Designing a nanobody against a DUF559 domain-containing protein

The target, a bacterial DUF559 domain-containing protein: MSTERPRALRKNPTEAERSLWKHLRLRQLEGEKLRRQQPLGRYVVDFVCLEKRLIVELDGGQHAEQVASDAERTAWLESQGFRVVRFWNHHVLNDIEAVKEAIRDALLRR

The starting binder, a nanobody (VHH): EVQLVESGGGVVQPGGSLRLSCVASRIPFSLYEYAWYRQTPGNQRDWLATITSGGAAGYADSVKGRFTVSRDNAKNTVYLQMNSLRPEDTALYYCRDNGLGYWGQGTLVTVSS

Both chains are numbered sequentially, without an antibody numbering scheme. The target site includes a strand from Val84 to Trp88, the nearby Asp59, a loop bearing Gln62 and His63, and helices bearing Val67, Glu78, His91, Ala102 and Arg109. All structures and changes in binding described here are computed, not measured. Each variant is made from, and compared with, the best design so far, called the reference.

Variant 1. Problem: Binder Gly54 in CDR2 grazes target Trp88, and Gly99 in CDR3 grazes Val84 and Val85. Would you expect alanine in place of Gly54, with phenylalanine in place of Gly99, to help engage the target? Solution: No, the pair is predicted to hinder engagement greatly. No reliable pose emerges. Either loop may need glycine's small size or flexibility, but the two effects cannot be separated.

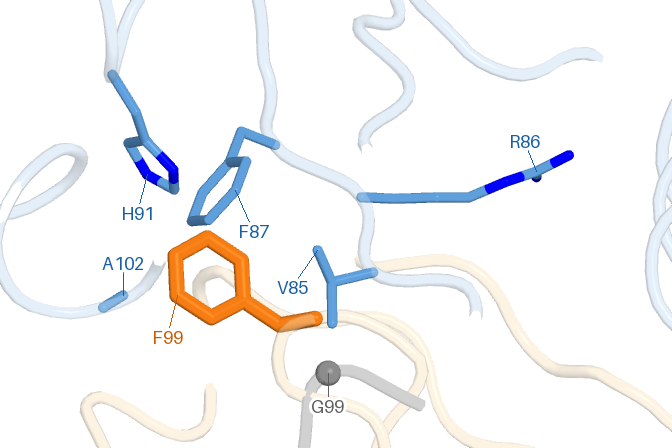
Phenylalanine in place of Gly99 near target Val85, Phe87 and Ala102, with the old residue gray, the new one orange and the target's residues blue. In every panel, a dashed line is a polar contact in that particular model; the text goes by what most predictions agree on, which may be fewer bonds.

Variant 2. Problem: Binder Gly54 lies at the edge of target Trp88, and Gly58 brushes Ala64 and Val67. Assess whether lysine in place of Gly54, with alanine in place of Gly58, damages binding. Solution: It does; predicted binding suffers badly. Again the binder cannot be placed with confidence. Both variants so far replace Gly54, which makes it a suspect, though neither changes it alone.

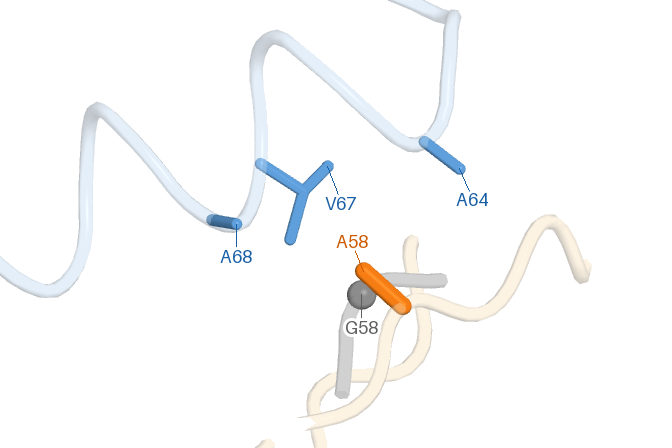
Alanine in place of Gly58, with target Ala64, Val67 and Ala68.

Variant 3. Problem: Binder Asn98 in CDR3 makes only glancing contact with target Val84 and Val85. Does the variant with methionine in place of Asn98 hold on more tightly? Solution: Seemingly not; its modelled grip loosens. Methionine also reaches Thr74 and Arg86, but only just. Binder Thr52 gains a hydrogen bond to Gln62, while Tyr32 loses its packing on Val85 and Tyr102 its hydrogen bond to Arg109. Those losses may outweigh the gains.

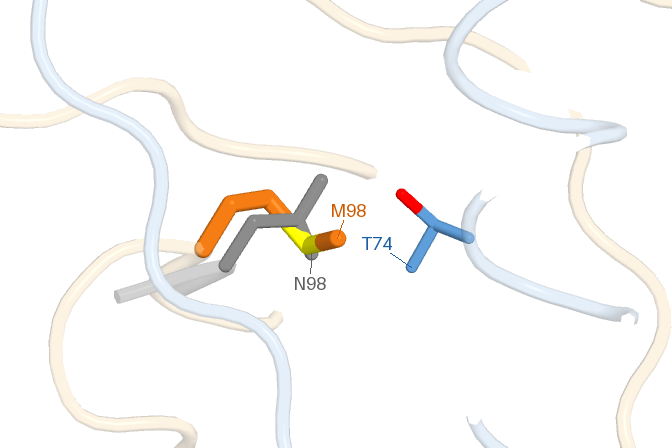
Methionine in place of Asn98, with target Thr74.

Variant 4. Problem: Binder Tyr32 in CDR1 rests on target Val85, Phe87 and Ala102, while Tyr102 in CDR3 lies against Arg109 and hydrogen-bonds to it. Weaker or stronger: the binder with tryptophan in place of both tyrosines? Solution: Weaker, by prediction. Trp32 loses Val85, Trp102 keeps the packing without the hydrogen bond, and binder Leu31 trades Ala98 for Phe87. The larger rings seem to fit less well, though either could be responsible.

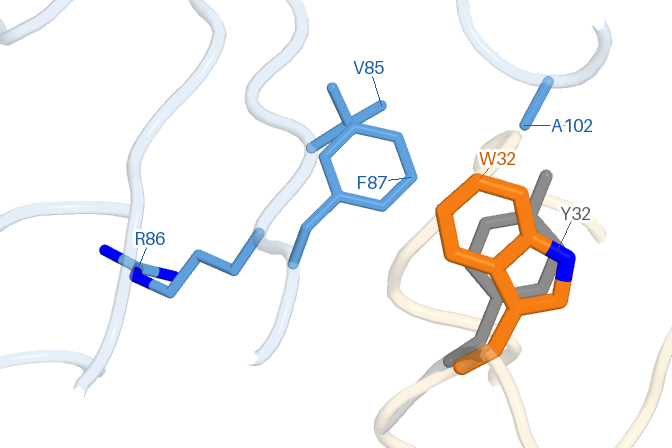
Tryptophan in place of Tyr32, with target Val85, Arg86, Phe87 and Ala102.

Variant 5. Problem: Binder Asn98 sits loosely by target Val84 and Val85. I need a binder at least as good as the reference. Does aspartate in place of Asn98 clear that bar? Solution: No, it is predicted to fall far short. There is no dependable pose to inspect. Aspartate is nearly the same shape as asparagine, so the added charge or the lost amide, which can donate hydrogen bonds, may be at fault.

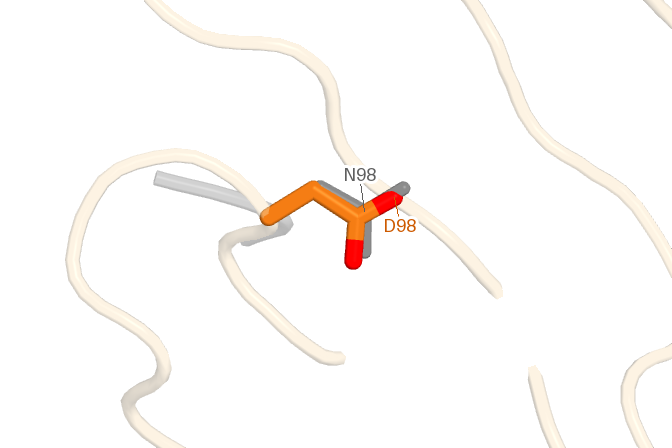
Aspartate in place of Asn98, with no target residue near enough to draw.

Variant 6. Problem: Binder Tyr34 in CDR1 has no consistent contact with the target. Would you expect tryptophan in place of Tyr34 to help engagement? Solution: Yes, it is predicted to help, and this variant becomes the reference. Trp34 makes no lasting contact either. However, neighboring Glu33 now packs against target Arg86 and no longer sits close to the like-charged Asp59. The benefit is probably indirect, perhaps through the way the larger ring supports the loop.

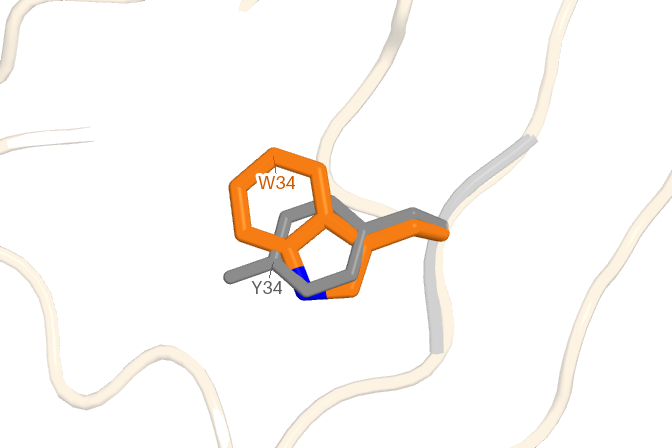
Tryptophan in place of Tyr34, with no target residue within drawing range.

Variant 7. Problem: Binder Thr50 in CDR2 presses on target Val67. Assess whether leucine in place of Thr50 damages binding. Solution: It does; computed binding suffers. Leucine meets the same valine and adds no new partner, while binder Glu33 moves back toward Asp59. Although leucine is more hydrophobic, threonine's compact, branched shape may suit this spot better.

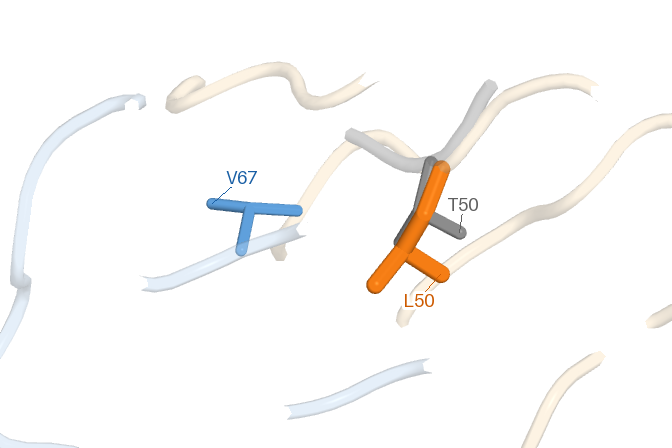
Leucine in place of Thr50, with target Val67.

Variant 8. Problem: Binder Leu31 in CDR1 nestles against target His91 and Ala98. Does the variant with tyrosine in place of Leu31 hold on more tightly? Solution: Seemingly not; its predicted grip loosens sharply. Tyrosine keeps only His91, and the whole pose shifts. Binder Trp47 and Ala56 pick up Val67 and Ala64, respectively, but Tyr32 leaves Val85 and Ala102, and Glu33 stops packing on Arg86 and nears Asp59. The ring is probably too bulky for the space leucine fills.

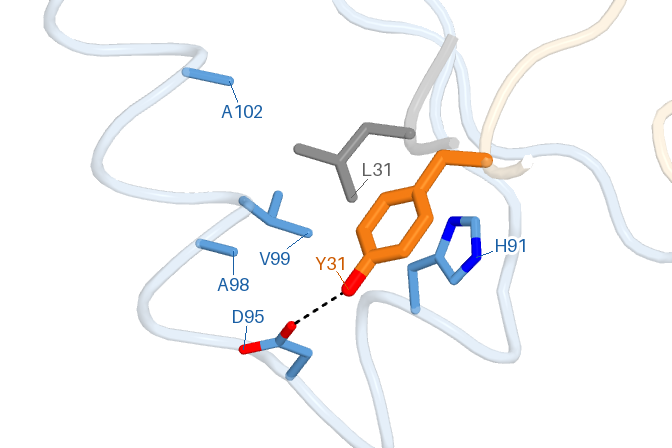
Tyrosine in place of Leu31, with target His91, Asp95, Ala98, Val99 and Ala102.

Variant 9. Problem: Binder Tyr32 covers target Val85, Phe87 and Ala102, and Ala57 skims Ala64 and Val67. Weaker or stronger: the binder with phenylalanine in place of Tyr32 and methionine in place of Ala57? Solution: Weaker in the model. Phe32 loses Val85, as tryptophan did, and Met57 adds no firm contact. Binder Thr52 also leaves Val67, and Glu33 approaches Asp59. Tyrosine's hydroxyl may help seat its ring, but the methionine could equally explain the decline.

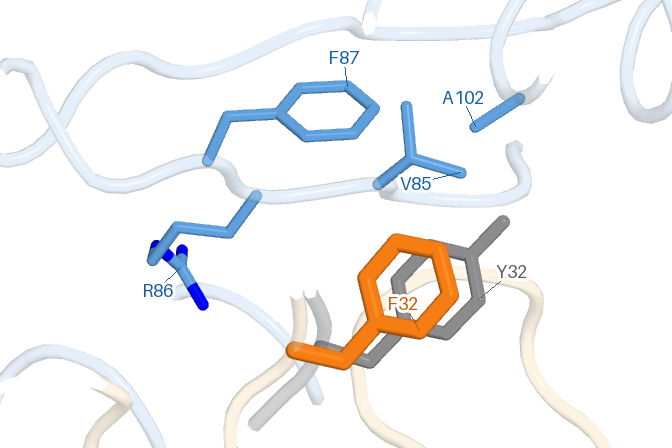
Phenylalanine in place of Tyr32, with target Val85, Arg86, Phe87 and Ala102.

Variant 10. Problem: Binder Tyr102 leans on target Arg109. I need a binder at least as good as the reference. Does glutamate in place of Tyr102 clear that bar? Solution: Yes, it roughly matches in predicted binding, though the reference is kept. Glutamate forms a salt bridge with Arg109. This may offset the loss of the ring's packing, of the backbone hydrogen bond from binder Leu100 to Arg109, and of Thr52's contact with Val67. Glu33 again lies near Asp59.

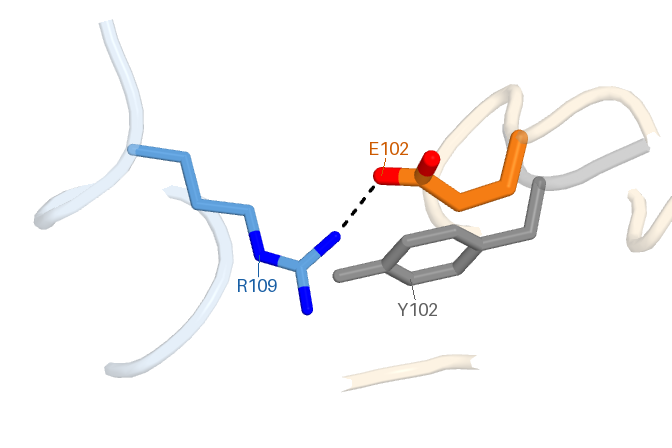
Glutamate in place of Tyr102, with target Arg109.

Variant 11. Problem: Binder Thr50 sits against target Val67, while Ala57 lightly touches Ala64 and Val67. Would you expect serine in place of Thr50, with isoleucine in place of Ala57, to help engagement? Solution: No, the pair is expected to hinder it. Serine, lacking threonine's methyl group, scarcely reaches Val67, and isoleucine does not fill in. Packing also disappears between binder Thr52 and Val67, Tyr32 and Val85, and Glu33 and Arg86. The looser fit may stem from either substitution.

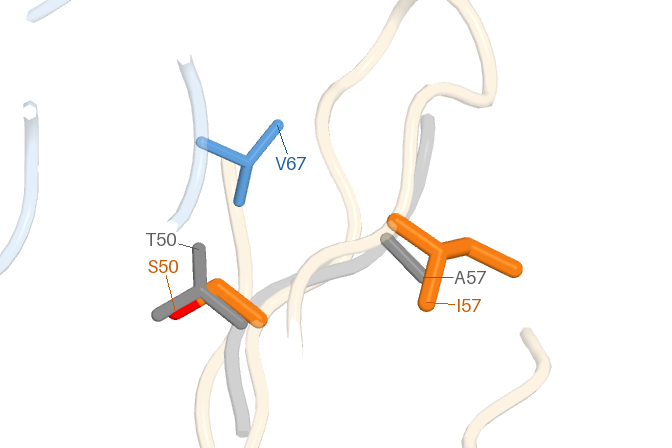
Serine in place of Thr50 and isoleucine in place of Ala57, with target Val67.

Variant 12. Problem: Binder Glu33 packs on target Arg86 and forms a salt bridge with it, while Gly99 brushes Val84 and Val85. Assess whether glutamine in place of Glu33, with isoleucine in place of Gly99, damages binding. Solution: It does; modelled binding suffers. Neutral glutamine gives up the salt bridge. Ile99 takes over Val85, Phe87 and Ala102, and binder Tyr32 loses all three. Leu31 gains Phe87 and Asn98 hydrogen-bonds to the Arg86 backbone, but these gains apparently cannot cover the lost bridge, the displaced tyrosine, or both.

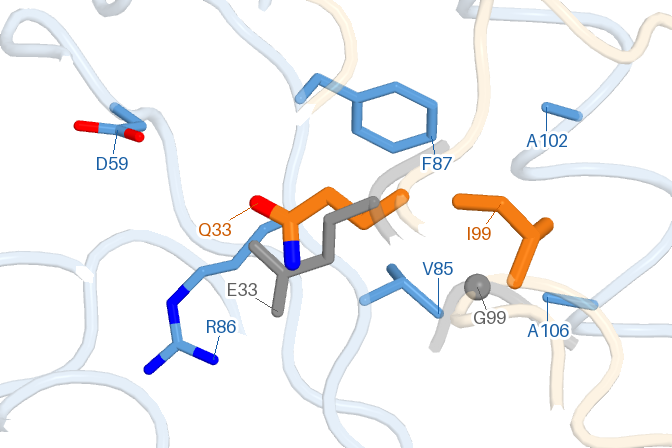
Glutamine in place of Glu33 and isoleucine in place of Gly99, with target Asp59, Val85, Arg86, Phe87, Ala102 and Ala106.

Variant 13. Problem: Binder Gly99 lies just within reach of target Val84 and Val85. Does the variant with aspartate in place of Gly99 hold on more tightly? Solution: Seemingly not; its predicted grip is far looser. No convincing pose is found. A side chain here probably crowds the patch that Tyr32 uses, as isoleucine appears to, and a charge would be costly to bury against it.

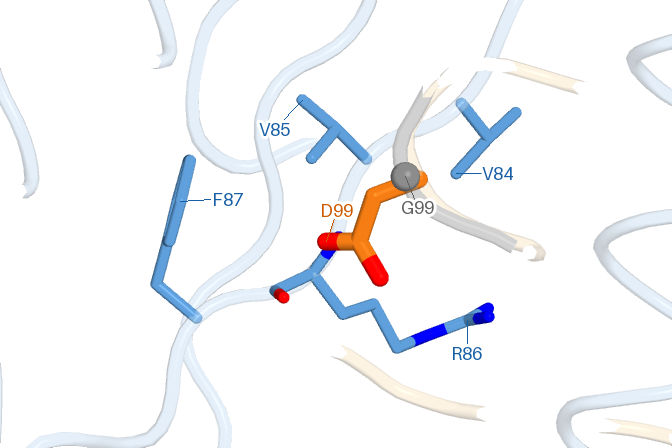
Aspartate in place of Gly99, overlaid on the reference pose, with target Val84, Val85, Arg86 and Phe87.

Variant 14. Problem: Binder Asn98 still only skirts target Val84 and Val85. Weaker or stronger: the binder with leucine in place of Asn98? Solution: Much weaker, as computed. Leucine merely grazes those valines and Arg86, while binder Thr52 leaves Val67 and Glu33 nears Asp59. These small changes do not explain so large a drop. Asparagine may help shape CDR3, since all three lone substitutions here fare worse.

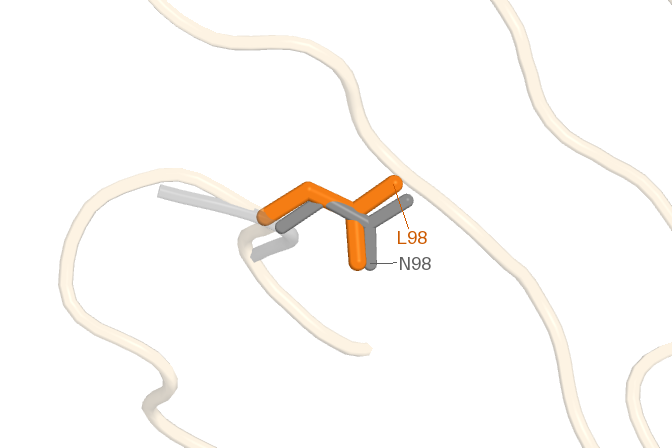
Leucine in place of Asn98, with no target residue close enough to show.

Variant 15. Problem: In CDR2, binder Ser53 grazes target Trp88 and His91, and Ala56 rests on Gln62. I need a binder at least as good as the reference. Does alanine in place of Ser53, with valine in place of Ala56, clear that bar? Solution: Yes, it is predicted to surpass the reference, and replaces it. Ala53 packs on Trp88, and Val56 moves onto His63 and Val67. Small hydrophobic groups plausibly suit these ring and aliphatic surfaces, though neither substitution earns the credit alone. The gain comes despite binder Thr52 leaving Val67 and Glu33 returning toward Asp59.

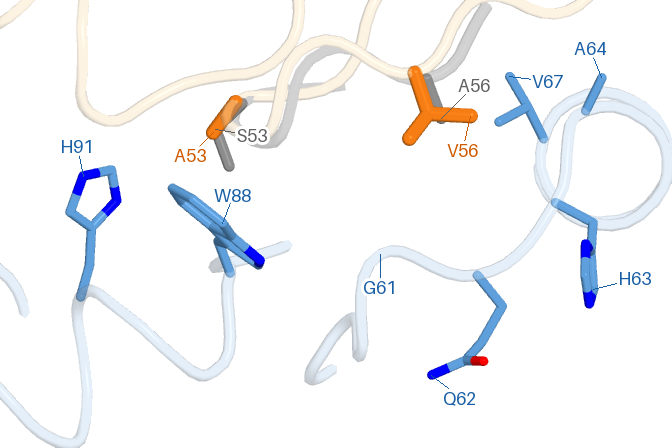
Alanine in place of Ser53 and valine in place of Ala56, with target Gln62, His63, Val67, Trp88 and His91.

Variant 16. Problem: Binder Tyr59 makes marginal contact with target Ala68. Would you expect histidine in place of Tyr59 to help engagement? Solution: No, predicted engagement seems unaffected, and the reference stays. Histidine is just as peripheral. Binder Glu33 draws away from target Asp59 without evident benefit, suggesting that this like-charge pairing alone decides little.

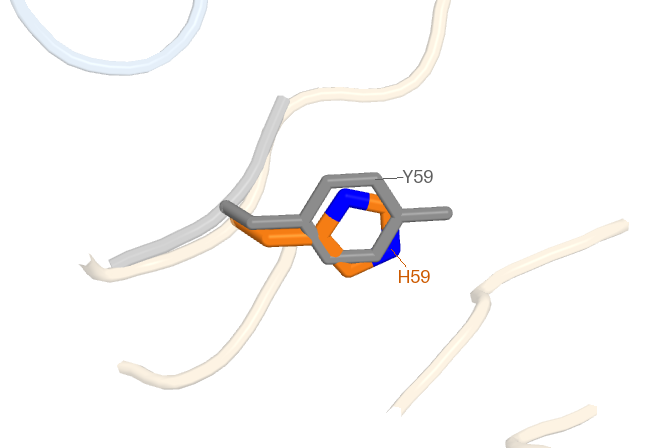
Histidine in place of Tyr59, with no target residue in drawing distance.

Variant 17. Problem: Binder Glu33 packs on and salt-bridges to target Arg86 while lying near Asp59, and Asn98 brushes Val84, Val85 and Arg86. Assess whether tyrosine in place of Glu33, with methionine in place of Asn98, damages binding. Solution: It doesn't; predicted binding improves, and both substitutions are kept. Tyr33 packs on Asp59 and Arg86 and hydrogen-bonds to Asp59, turning a like-charged neighbor into a partner. Met98 remains in light contact, and binder Val56 loses Val67. Because methionine alone hurt in variant 3, tyrosine is the likelier contributor, but it is never tested alone and the background has changed.

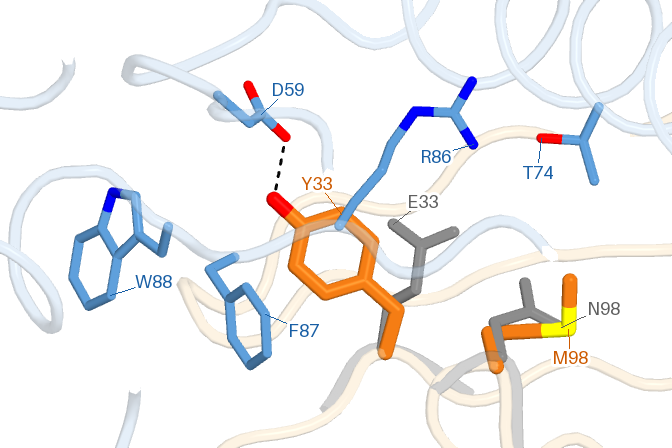
Tyrosine in place of Glu33 and methionine in place of Asn98, with target Asp59, Thr74, Arg86, Phe87 and Trp88.

Variant 17 is the best design overall, carrying Tyr33, Trp34, Ala53, Val56 and Met98. It is predicted to bind far better than the starting nanobody, and its interface is modelled with confidence.

Its sequence: EVQLVESGGGVVQPGGSLRLSCVASRIPFSLYYWAWYRQTPGNQRDWLATITAGGVAGYADSVKGRFTVSRDNAKNTVYLQMNSLRPEDTALYYCRDMGLGYWGQGTLVTVSS

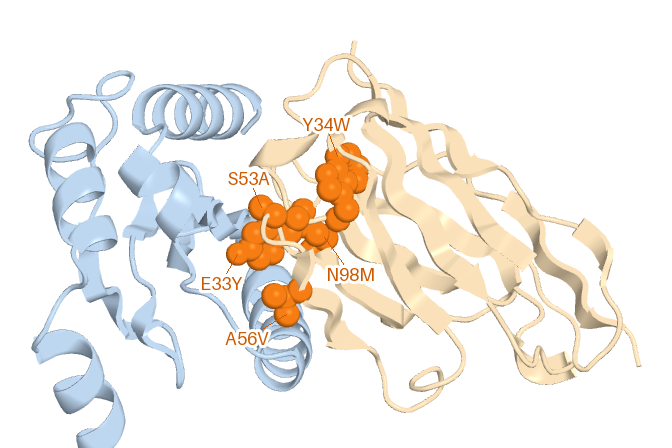
The final complex, with the target pale blue, the binder pale orange and the side chains that differ from the start as orange spheres.

For this target, the predictions favor a closely fitted CDR1. Binder Leu31 offers a moderate aliphatic side chain to target Phe87 and His91, and Tyr32 covers Val85, Phe87 and Ala102. Every posed variant in which position 32 loses Val85 fares worse. At position 33, a ring with a hydrogen-bond donor appears to suit both Asp59 and Arg86, while tryptophan at 34 seems to help indirectly.

Around that center, the predictions favor compact side chains in CDR2: Thr50 on target Val67, and Ala53 on Trp88 together with valine at 56. Binder Trp47 on Ala68 and Ala71, Arg96 paired with Glu78, and Leu100 on Asp105 and Ala106 also carry the interface, though none is varied. Position 102 can meet Arg109 with tyrosine or glutamate, and position 59 accepts tyrosine or histidine.

The predictions argue against tyrosine at binder position 31, leucine at 50, aspartate or leucine at 98, and aspartate at 99. Methionine at 98 is supported only alongside Tyr33. With less certainty, since the evidence comes largely from paired substitutions, they favor keeping Ala57 small and leaving the glycines at 54, 58 and 99 in place.